# Designing a nanobody against a bacterial DNA methyltransferase

The starting design is a nanobody resting against helices of an adenine-specific DNA methyltransferase from Bacillota. All structures and outcomes here are computed predictions, untested by experiment.

Target sequence: MENYTNEELTAALWEVASTISKCEKMQGKFAQGTSQCSLLRNRIKAMDISKLLIENKLAKKEQKIIEQYTKEELIKALKPVVSVISKCEKAQGKFEEGTTHHRRLENLIKAMNISKGLLEEQLTLME

Starting design: QVQLVESGGGLVQAGASLRLSCAASGSFDGILAPLMGWYRQAPGKQRELVAAIGMDSGATNYADSVKGRFTISRDRAKNMVYLQMNSLKPEDTAVYYCNFKAYYYDGEEDSWGQGTQVTVSS

This is the structural model for those sequences.
Amino acid sequence: MENYTNEELTAALWEVASTISKCEKMQGKFAQGTSQCSLLRNRIKAMDISKLLIENKLAKKEQKIIEQYTKEELIKALKPVVSVISKCEKAQGKFEEGTTHHRRLENLIKAMNISKGLLEEQLTLME
Amino acid sequence: QVQLVESGGGLVQAGASLRLSCAASGSFDGILAPLMGWYRQAPGKQRELVAAIGMDSGATNYADSVKGRFTISRDRAKNMVYLQMNSLKPEDTAVYYCNFKAYYYDGEEDSWGQGTQVTVSS
């Protein structure tokens, strides 16, 4: 559970990258300064942090994430990640197991849980 | 609010082992990432990290001085953290404090135990 396979990390990376792309497309539909634009900006930032953490794990690099992001930024990334998990879990309840939509949401939920775990790992290392 | 109860300290000879325990109780509502750990403070010195563990992830962080000798572990169901201290040295003598660090989206909060004395004689 604490150790992710390269396959799991690679799948999570694709889900995170896909989420960034979707958020960027949606962001263009809202005026700057709106709450919708701010929500998407915060989600994109959390996904960017997650992407870097997954990439570092895949490369087996012990690079300090703090060189690119502050502890405060890592803490603030927790809520957007948890929010995506909650949204996906709620949506997943509308579909039966074995369906394409259920499996798609399951993969995204797994990716977000990996992201949350890597964020917690970084916060633990910053103790 | 989280309350902590530690146990397991004592007086031992160099080379011996001890196991510390800490139970967390209270409200965990709103915590996005819960960490637990052990800090120690020797007379005349500042409190320092010994070991920390992410309660959800299981990720660990150890002070260099205890790596290979101490092992932190957790029981998520019981909200407990344990510190197995092997090959104890006189320089490990200190008061050991359990810590619970709760990360919220807008910051962090610490809860501390009362501390338990560990004394390692030559």
């Amino acid at each position: 559970m604490e150790n992710y396979t390269n396959e799991e990390l690679t799948a999570a990376l694709w889900e995170v990258a896909s989420t960034i792309s979707k958020c960027e497309k949606m962001q263009g539909k809202f005026a700057q300064g709106t709450s919708q634009c701010s929500l998407l900006r915060n989600r994109i930032k959390a996904m960017d942090i997650s992407k870097l953490l997954i990439e570092n794990k895949l490369a087996k690099k012990e690079q300090k994430i703090i060189e690119q992001y502050t502890k405060e930024e890592l803490i603030k990334a927790l809520k957007p990640v948890v929010s995506v998990i909650s949204k996906c879990e709620k949506a997943q309840g509308k579909f039966e197991e074995g369906t394409t939509h259920h499996r798609r949401l399951e993969n995204l939920i797994k990716a977000m849980n990996i992201s949350k775990g890597l964020l917690e790992e970084q916060l633990t290392l910053m103790e | 609010q989280v309350q902590l109860v530690e146990s397991g300290g004592g007086l031992v000879q160099a080379g011996a082992s001890l196991r510390l325990s800490c139970a967390a109780s209270g409200s965990f509502d709103g915590i996005l990432a819960p960490l637990m750990g052990w800090y120690r403070q020797a007379p005349g010195k500042q409190r320092e990290l010994v070991a920390a563990i992410g309660m959800d992830s299981g990720a660990t962080n150890y002070a260099d001085s205890v790596k290979g000798r101490f092992t932190i572990s957790r029981d998520r169901a019981k909200n407990m953290v344990y510190l197995q201290m092997n090959s104890l040295k006189p320089e490990d003598t200190a008061v050991y404090y359990c810590n619970f660090k709760a990360y919220y989206y807008d910051g962090e909060e610490d809860s501390w135990g009362q501390g338990t004395q560990v004394t390692v004689s030559s």

Numbering runs sequentially along each chain, without an antibody scheme. In the binder's first loop, CDR1, L32 and A33 lie against target L78, while L35 sits by target T124. CDR2 hydrogen bonds to target E120, and CDR3 reaches target K71, I75 and K79. The binder's framework adds a hydrogen bond from Y39 to the target's last residue, E127. Each design is built from and compared with the reference, the best design so far.

1. What is the expected affinity change for P to S at position 34 and L to I at 35? An increase, making this the reference. Residue 35 trades target E120 and E127 for L123 and keeps T124, plausibly a better setting for a hydrophobic side chain. Residue 34 still only grazes target E120. Binder M55 gains a backbone hydrogen bond to that glutamate, while binder Y103 exchanges target K71 for L78.

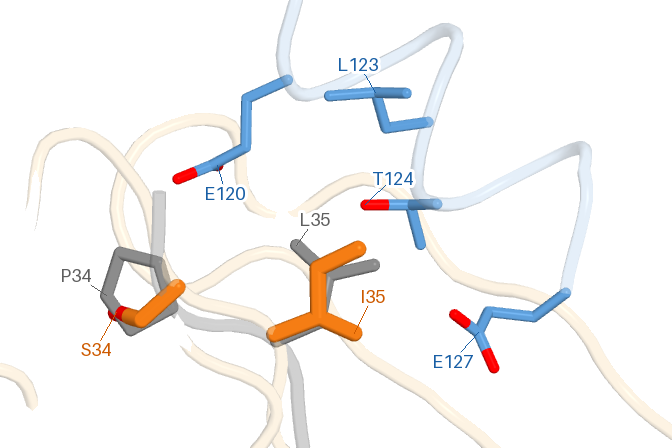
Binder changes L35I and P34S, with old side chains gray, new ones orange, and target E120, L123, T124 and E127 blue. These views use one predicted model apiece and draw its polar contacts as dashes; only those that persist from model to model count as bonds in the text.

2. In the model, do L to S at position 32, G to D at 54 and G to R at 58 tighten or loosen the complex? They loosen it greatly, leaving no reliable placement. Binder L32 covers target L78, K79 and V82 in the reference, a patch serine is probably too small and polar to fill. Replacing the glycines may also crowd CDR2.

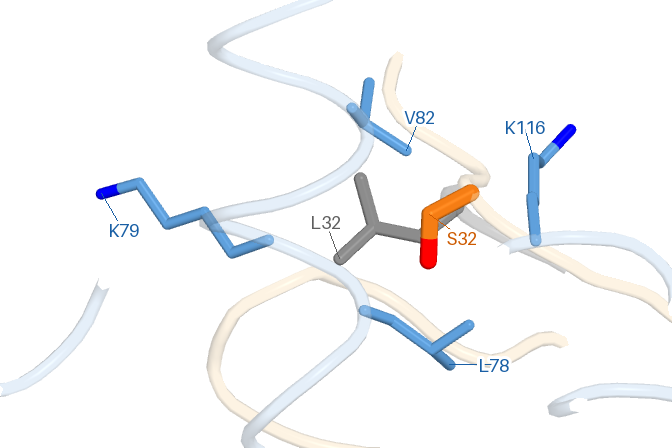
L32S overlaid on the reference pose, beside target L78, K79, V82 and K116.

3. Are L to S at position 32, G to D at 54 and D to N at 56 predicted to strengthen or weaken binding? To weaken it sharply, again without a dependable pose. Neutral asparagine cannot keep binder D56's salt bridge to target K116. Binder G58 is intact this time, which casts suspicion on the two repeated changes.

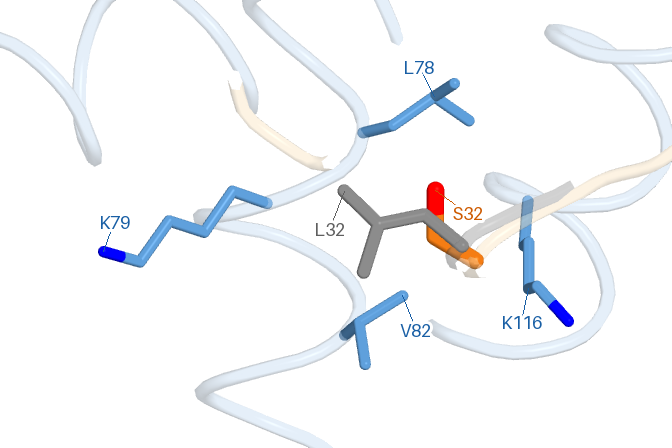
L32S superimposed on the reference pose, near target L78, K79, V82 and K116.

4. What is the expected affinity change for I to L at position 35, S to H at 57 and K to N at 101? A large decrease, with the binder's position uncertain. In the reference, binder S57 nestles against target E120 and E121, hydrogen bonding to the former, and histidine may not fit. Shortening residue 101 could also cost its contact with target E127.

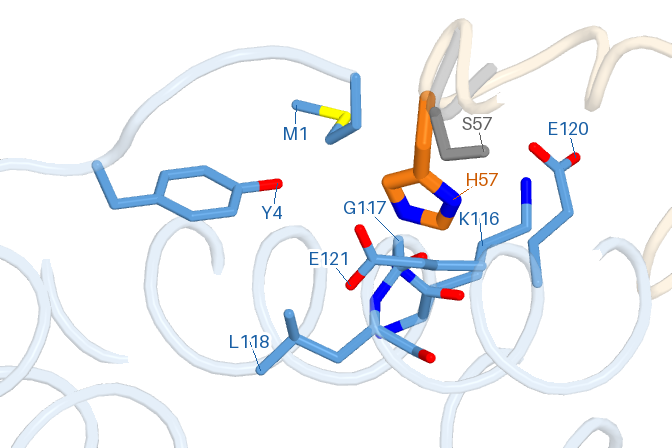
S57H laid onto the reference pose, among target residues including G117, E120 and E121.

5. Do M to N at position 55, T to S at 60 and Y to H at 103 tighten or loosen the modelled complex? They loosen it, though the contacts do not show why. Residue 55 keeps its backbone bond to target E120, residue 60 stays peripheral, and histidine meets target I75, L78 and L123 as tyrosine does.

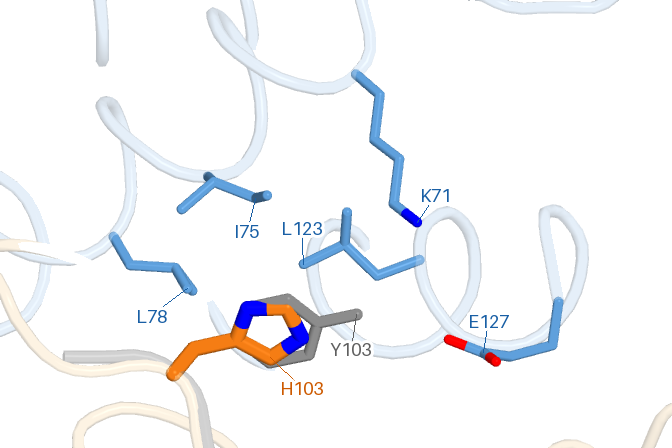
Y103H with target K71, I75, L78, L123 and E127.

6. Are S to T at position 34, Y to H at 103 and Y to L at 105 predicted to strengthen or weaken binding? To weaken it. Residues 34 and 105 keep their partners, but 103 loses target L78. Both histidine designs fall behind, suggesting that this hydrophobic patch prefers tyrosine's larger ring.

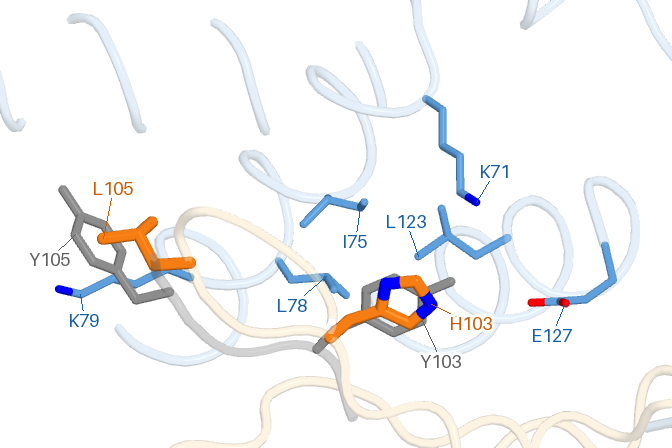
Y103H and Y105L near target I75, L78, K79 and L123.

7. What is the expected affinity change for G to V at position 54 and E to V at 108? A large decrease, and the model cannot settle on a pose. Binder G54 only skims target E120 and T124, and binder E108 scarcely reaches target I75. Glycine may matter here for the room it leaves or the backbone shape it allows.

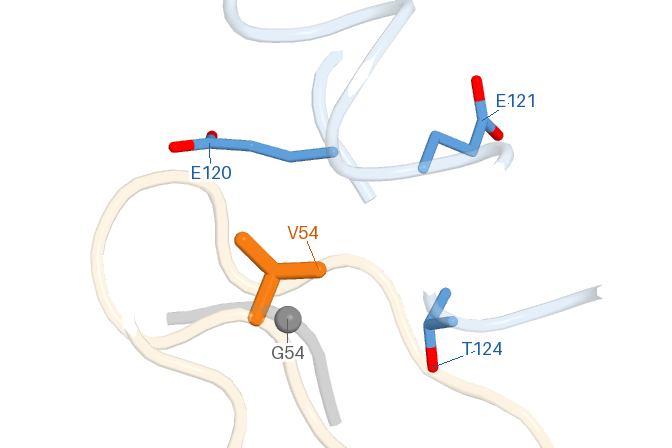
G54V beside target E120, E121 and T124.

8. In the model, do I to V at position 35, S to L at 57 and K to R at 101 tighten or loosen the complex? They loosen it severely, and no trustworthy pose emerges. The changes at 35 and 101 are conservative, so the likelier cause is leucine at 57, which adds bulk and offers target E120 no hydroxyl.

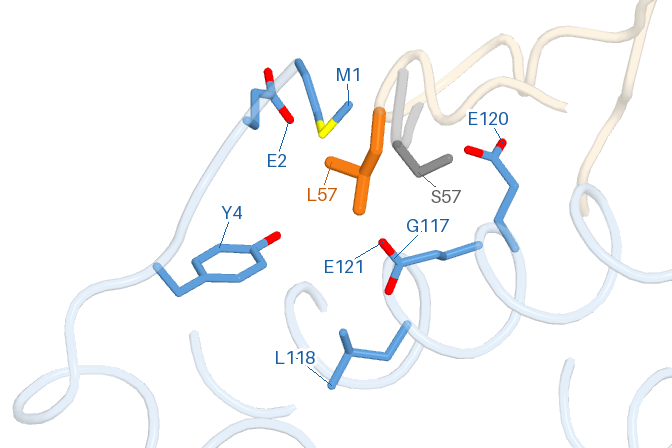
S57L among target residues including E2, G117, E120 and E121.

9. Are I to N at position 53, Y to F at 105 and D to N at 110 predicted to strengthen or weaken binding? To strengthen it, and all three enter the reference. Residue 105 keeps target K79 and adds V82, a natural partner for a ring without a hydroxyl. Residue 53 still just brushes target T124, and 110 makes no lasting contact. Binder K101 gains a salt bridge to target E127, while binder L32 and D56 lose their bonds to target K116. No single change can claim the credit.

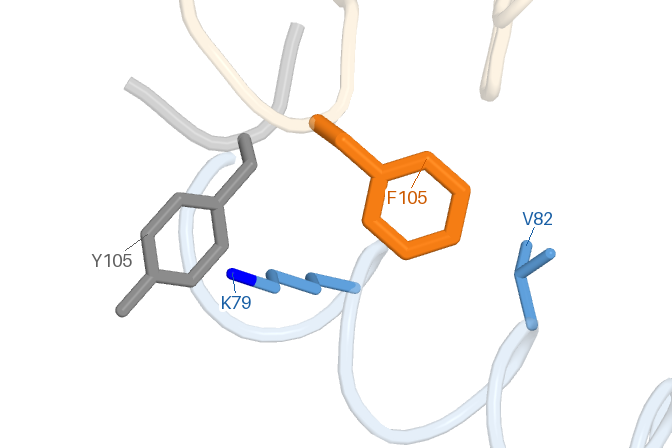
Y105F with target K79 and V82.

10. What is the expected affinity change for N to D at position 53, G to D at 58 and N to H at 61? A steep drop, with no clear docking position. Binder N61 hydrogen bonds to the backbone of target T124, L125 and E127 in the reference, which histidine may not reproduce. The added negative charges may also be repelled by this glutamate-rich surface.

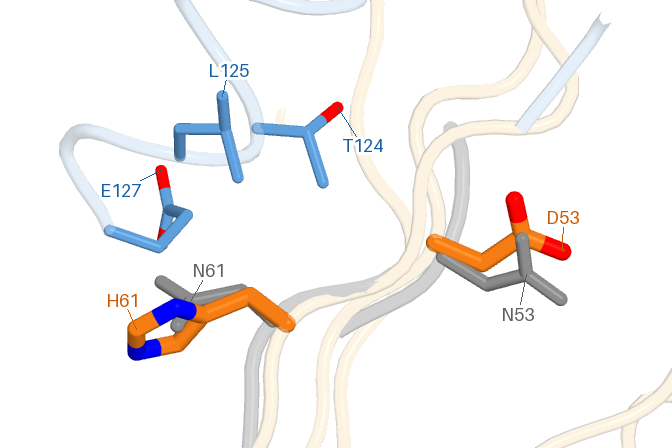
N61H and N53D overlaid on the reference pose, by target T124, L125 and E127.

11. Do L to T at position 32, I to S at 35 and Y to W at 103 tighten or loosen the modelled complex? They loosen it. Residue 32 keeps target V82 but loses L78 and K79, and residue 103 swaps target L78 for E120. Serine at 35 hydrogen bonds to target E127 but gives up isoleucine's packing, so new polar contacts apparently fail to repay the hydrophobic losses.

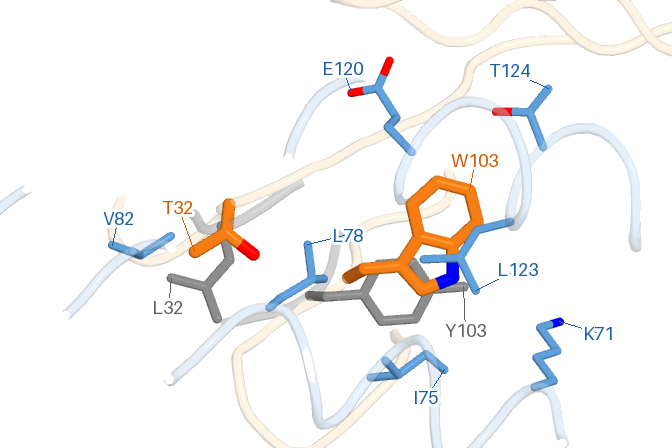
Y103W and L32T near target I75, L78, V82, E120 and L123.

12. Are S to R at position 34, I to S at 35 and S to G at 57 predicted to strengthen or weaken binding? To weaken it greatly. Residue 34 loses the backbone bond it makes to target E120 in the current reference, and 35 again trades packing for a hydrogen bond. Glycine at 57 keeps the backbone bonds but loses serine's packing and side-chain bond to target E120, suggesting that smallness alone is not enough.

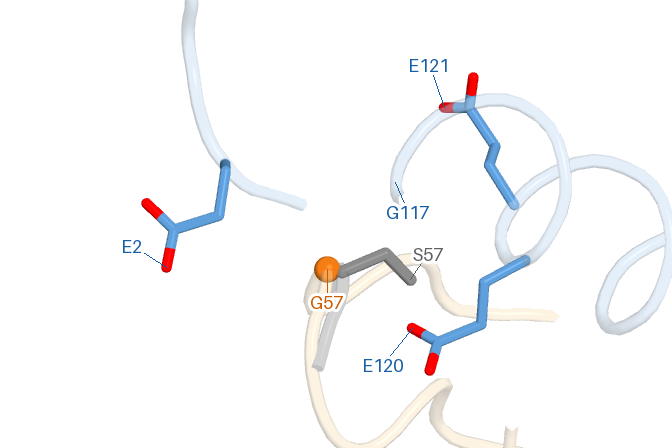
S57G with target E2, G117, E120 and E121.

13. What is the expected affinity change for A to W at position 33, G to A at 54 and E to Q at 108? A large decrease. Tryptophan reaches target L123, but binder I35 loses that contact, and binder S34 and M55 lose their backbone bonds to target E120. Added bulk at 33 or 54 may be displacing the loops.

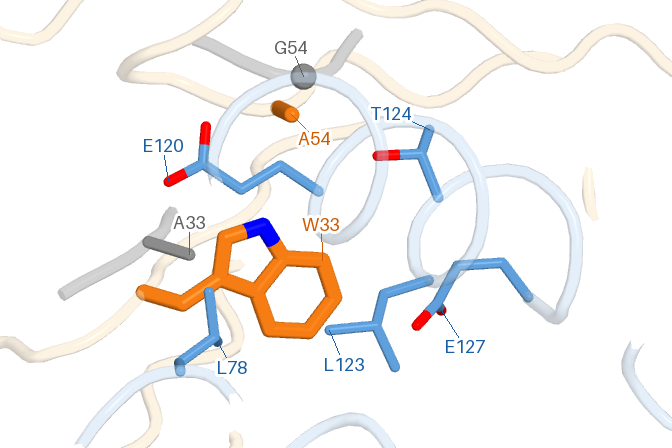
A33W and G54A beside target L78, E120, L123, T124 and E127.

14. In the model, do G to R at position 54 and D to N at 56 tighten or loosen the complex? They loosen it drastically, leaving the pose unresolved. Binder D56 now bonds to target E120 only through its backbone, which asparagine could also do. That points to arginine crowding the space glycine leaves.

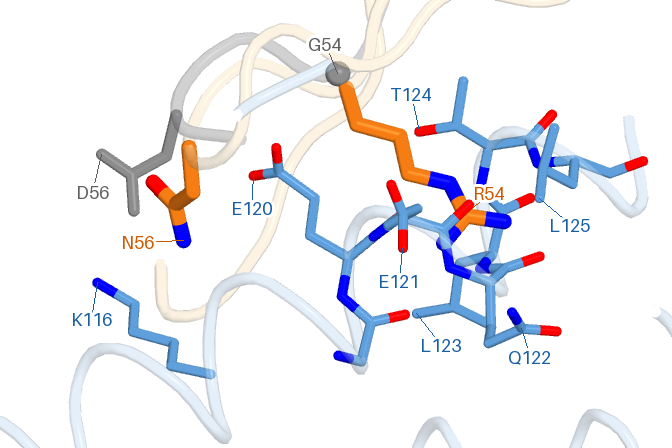
G54R and D56N placed on the reference pose, near target K116, E120, E121 and T124.

15. Are I to N at position 35, S to W at 57 and G to F at 58 predicted to strengthen or weaken binding? To weaken it sharply, with no convincing placement. In the reference, binder S57 and G58 pair backbone to backbone with target E2 and M1, probably too close an approach for large rings. Asparagine also puts a polar group where isoleucine meets target L123.

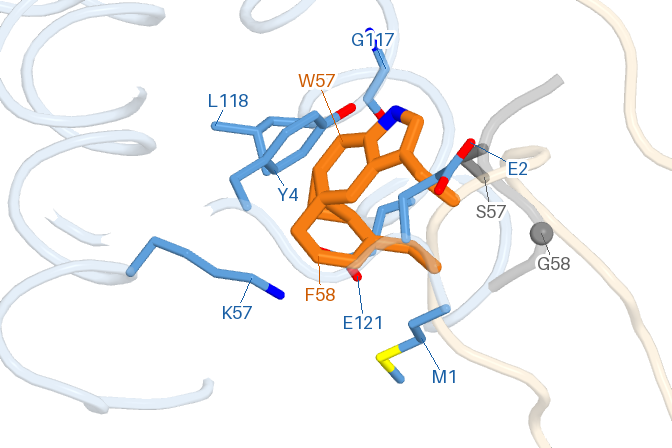
S57W and G58F overlaid on the reference pose, near target M1, E2, G117 and E121.

16. What is the expected affinity change for T to I at position 60 and F to W at 105? A decrease. Residue 60 remains at the fringe, while tryptophan keeps target K79 but loses V82. Phenylalanine seems the better fit, being the only residue tried at 105 that reaches both.

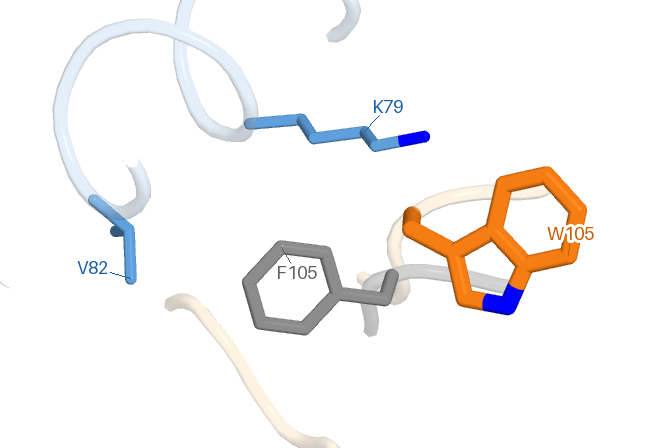
F105W with target K79 and V82.

The best design overall is design 9, predicted to bind far better than the start. It carries S34, I35, N53, F105 and N110.

Final design: QVQLVESGGGLVQAGASLRLSCAASGSFDGILASIMGWYRQAPGKQRELVAANGMDSGATNYADSVKGRFTISRDRAKNMVYLQMNSLKPEDTAVYYCNFKAYYFDGEENSWGQGTQVTVSS

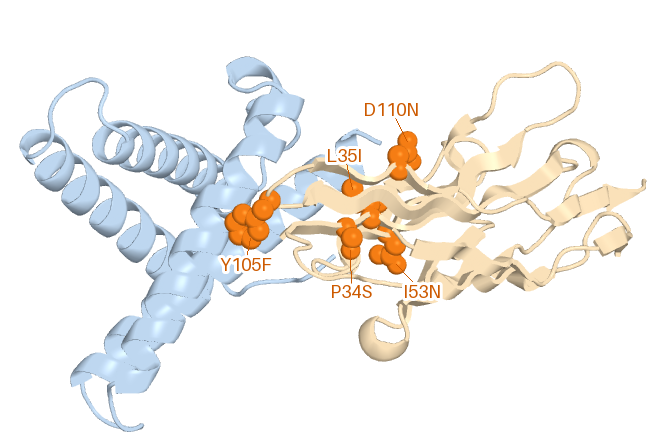
The final complex, with the target pale blue, the binder pale orange and side chains changed from the start as orange spheres.

The predictions favor hydrophobic cover for target I75, L78, V82 and L123, supplied by aliphatic side chains at binder positions 32 and 35, tyrosine at 103 and phenylalanine at 105. Around target E120 they favor small binder residues: alanine at 33, serine at 34 and 57, and glycine at 54 and 58. Binder Y39, N61 and K101 hold the target's tail with hydrogen bonds and a salt bridge. Because the changes come in groups, these preferences are inferences, but they argue against replacing binder G54 or S57, making 32 or 35 polar, adding acids to CDR2, or putting tryptophan at 33, 103 or 105.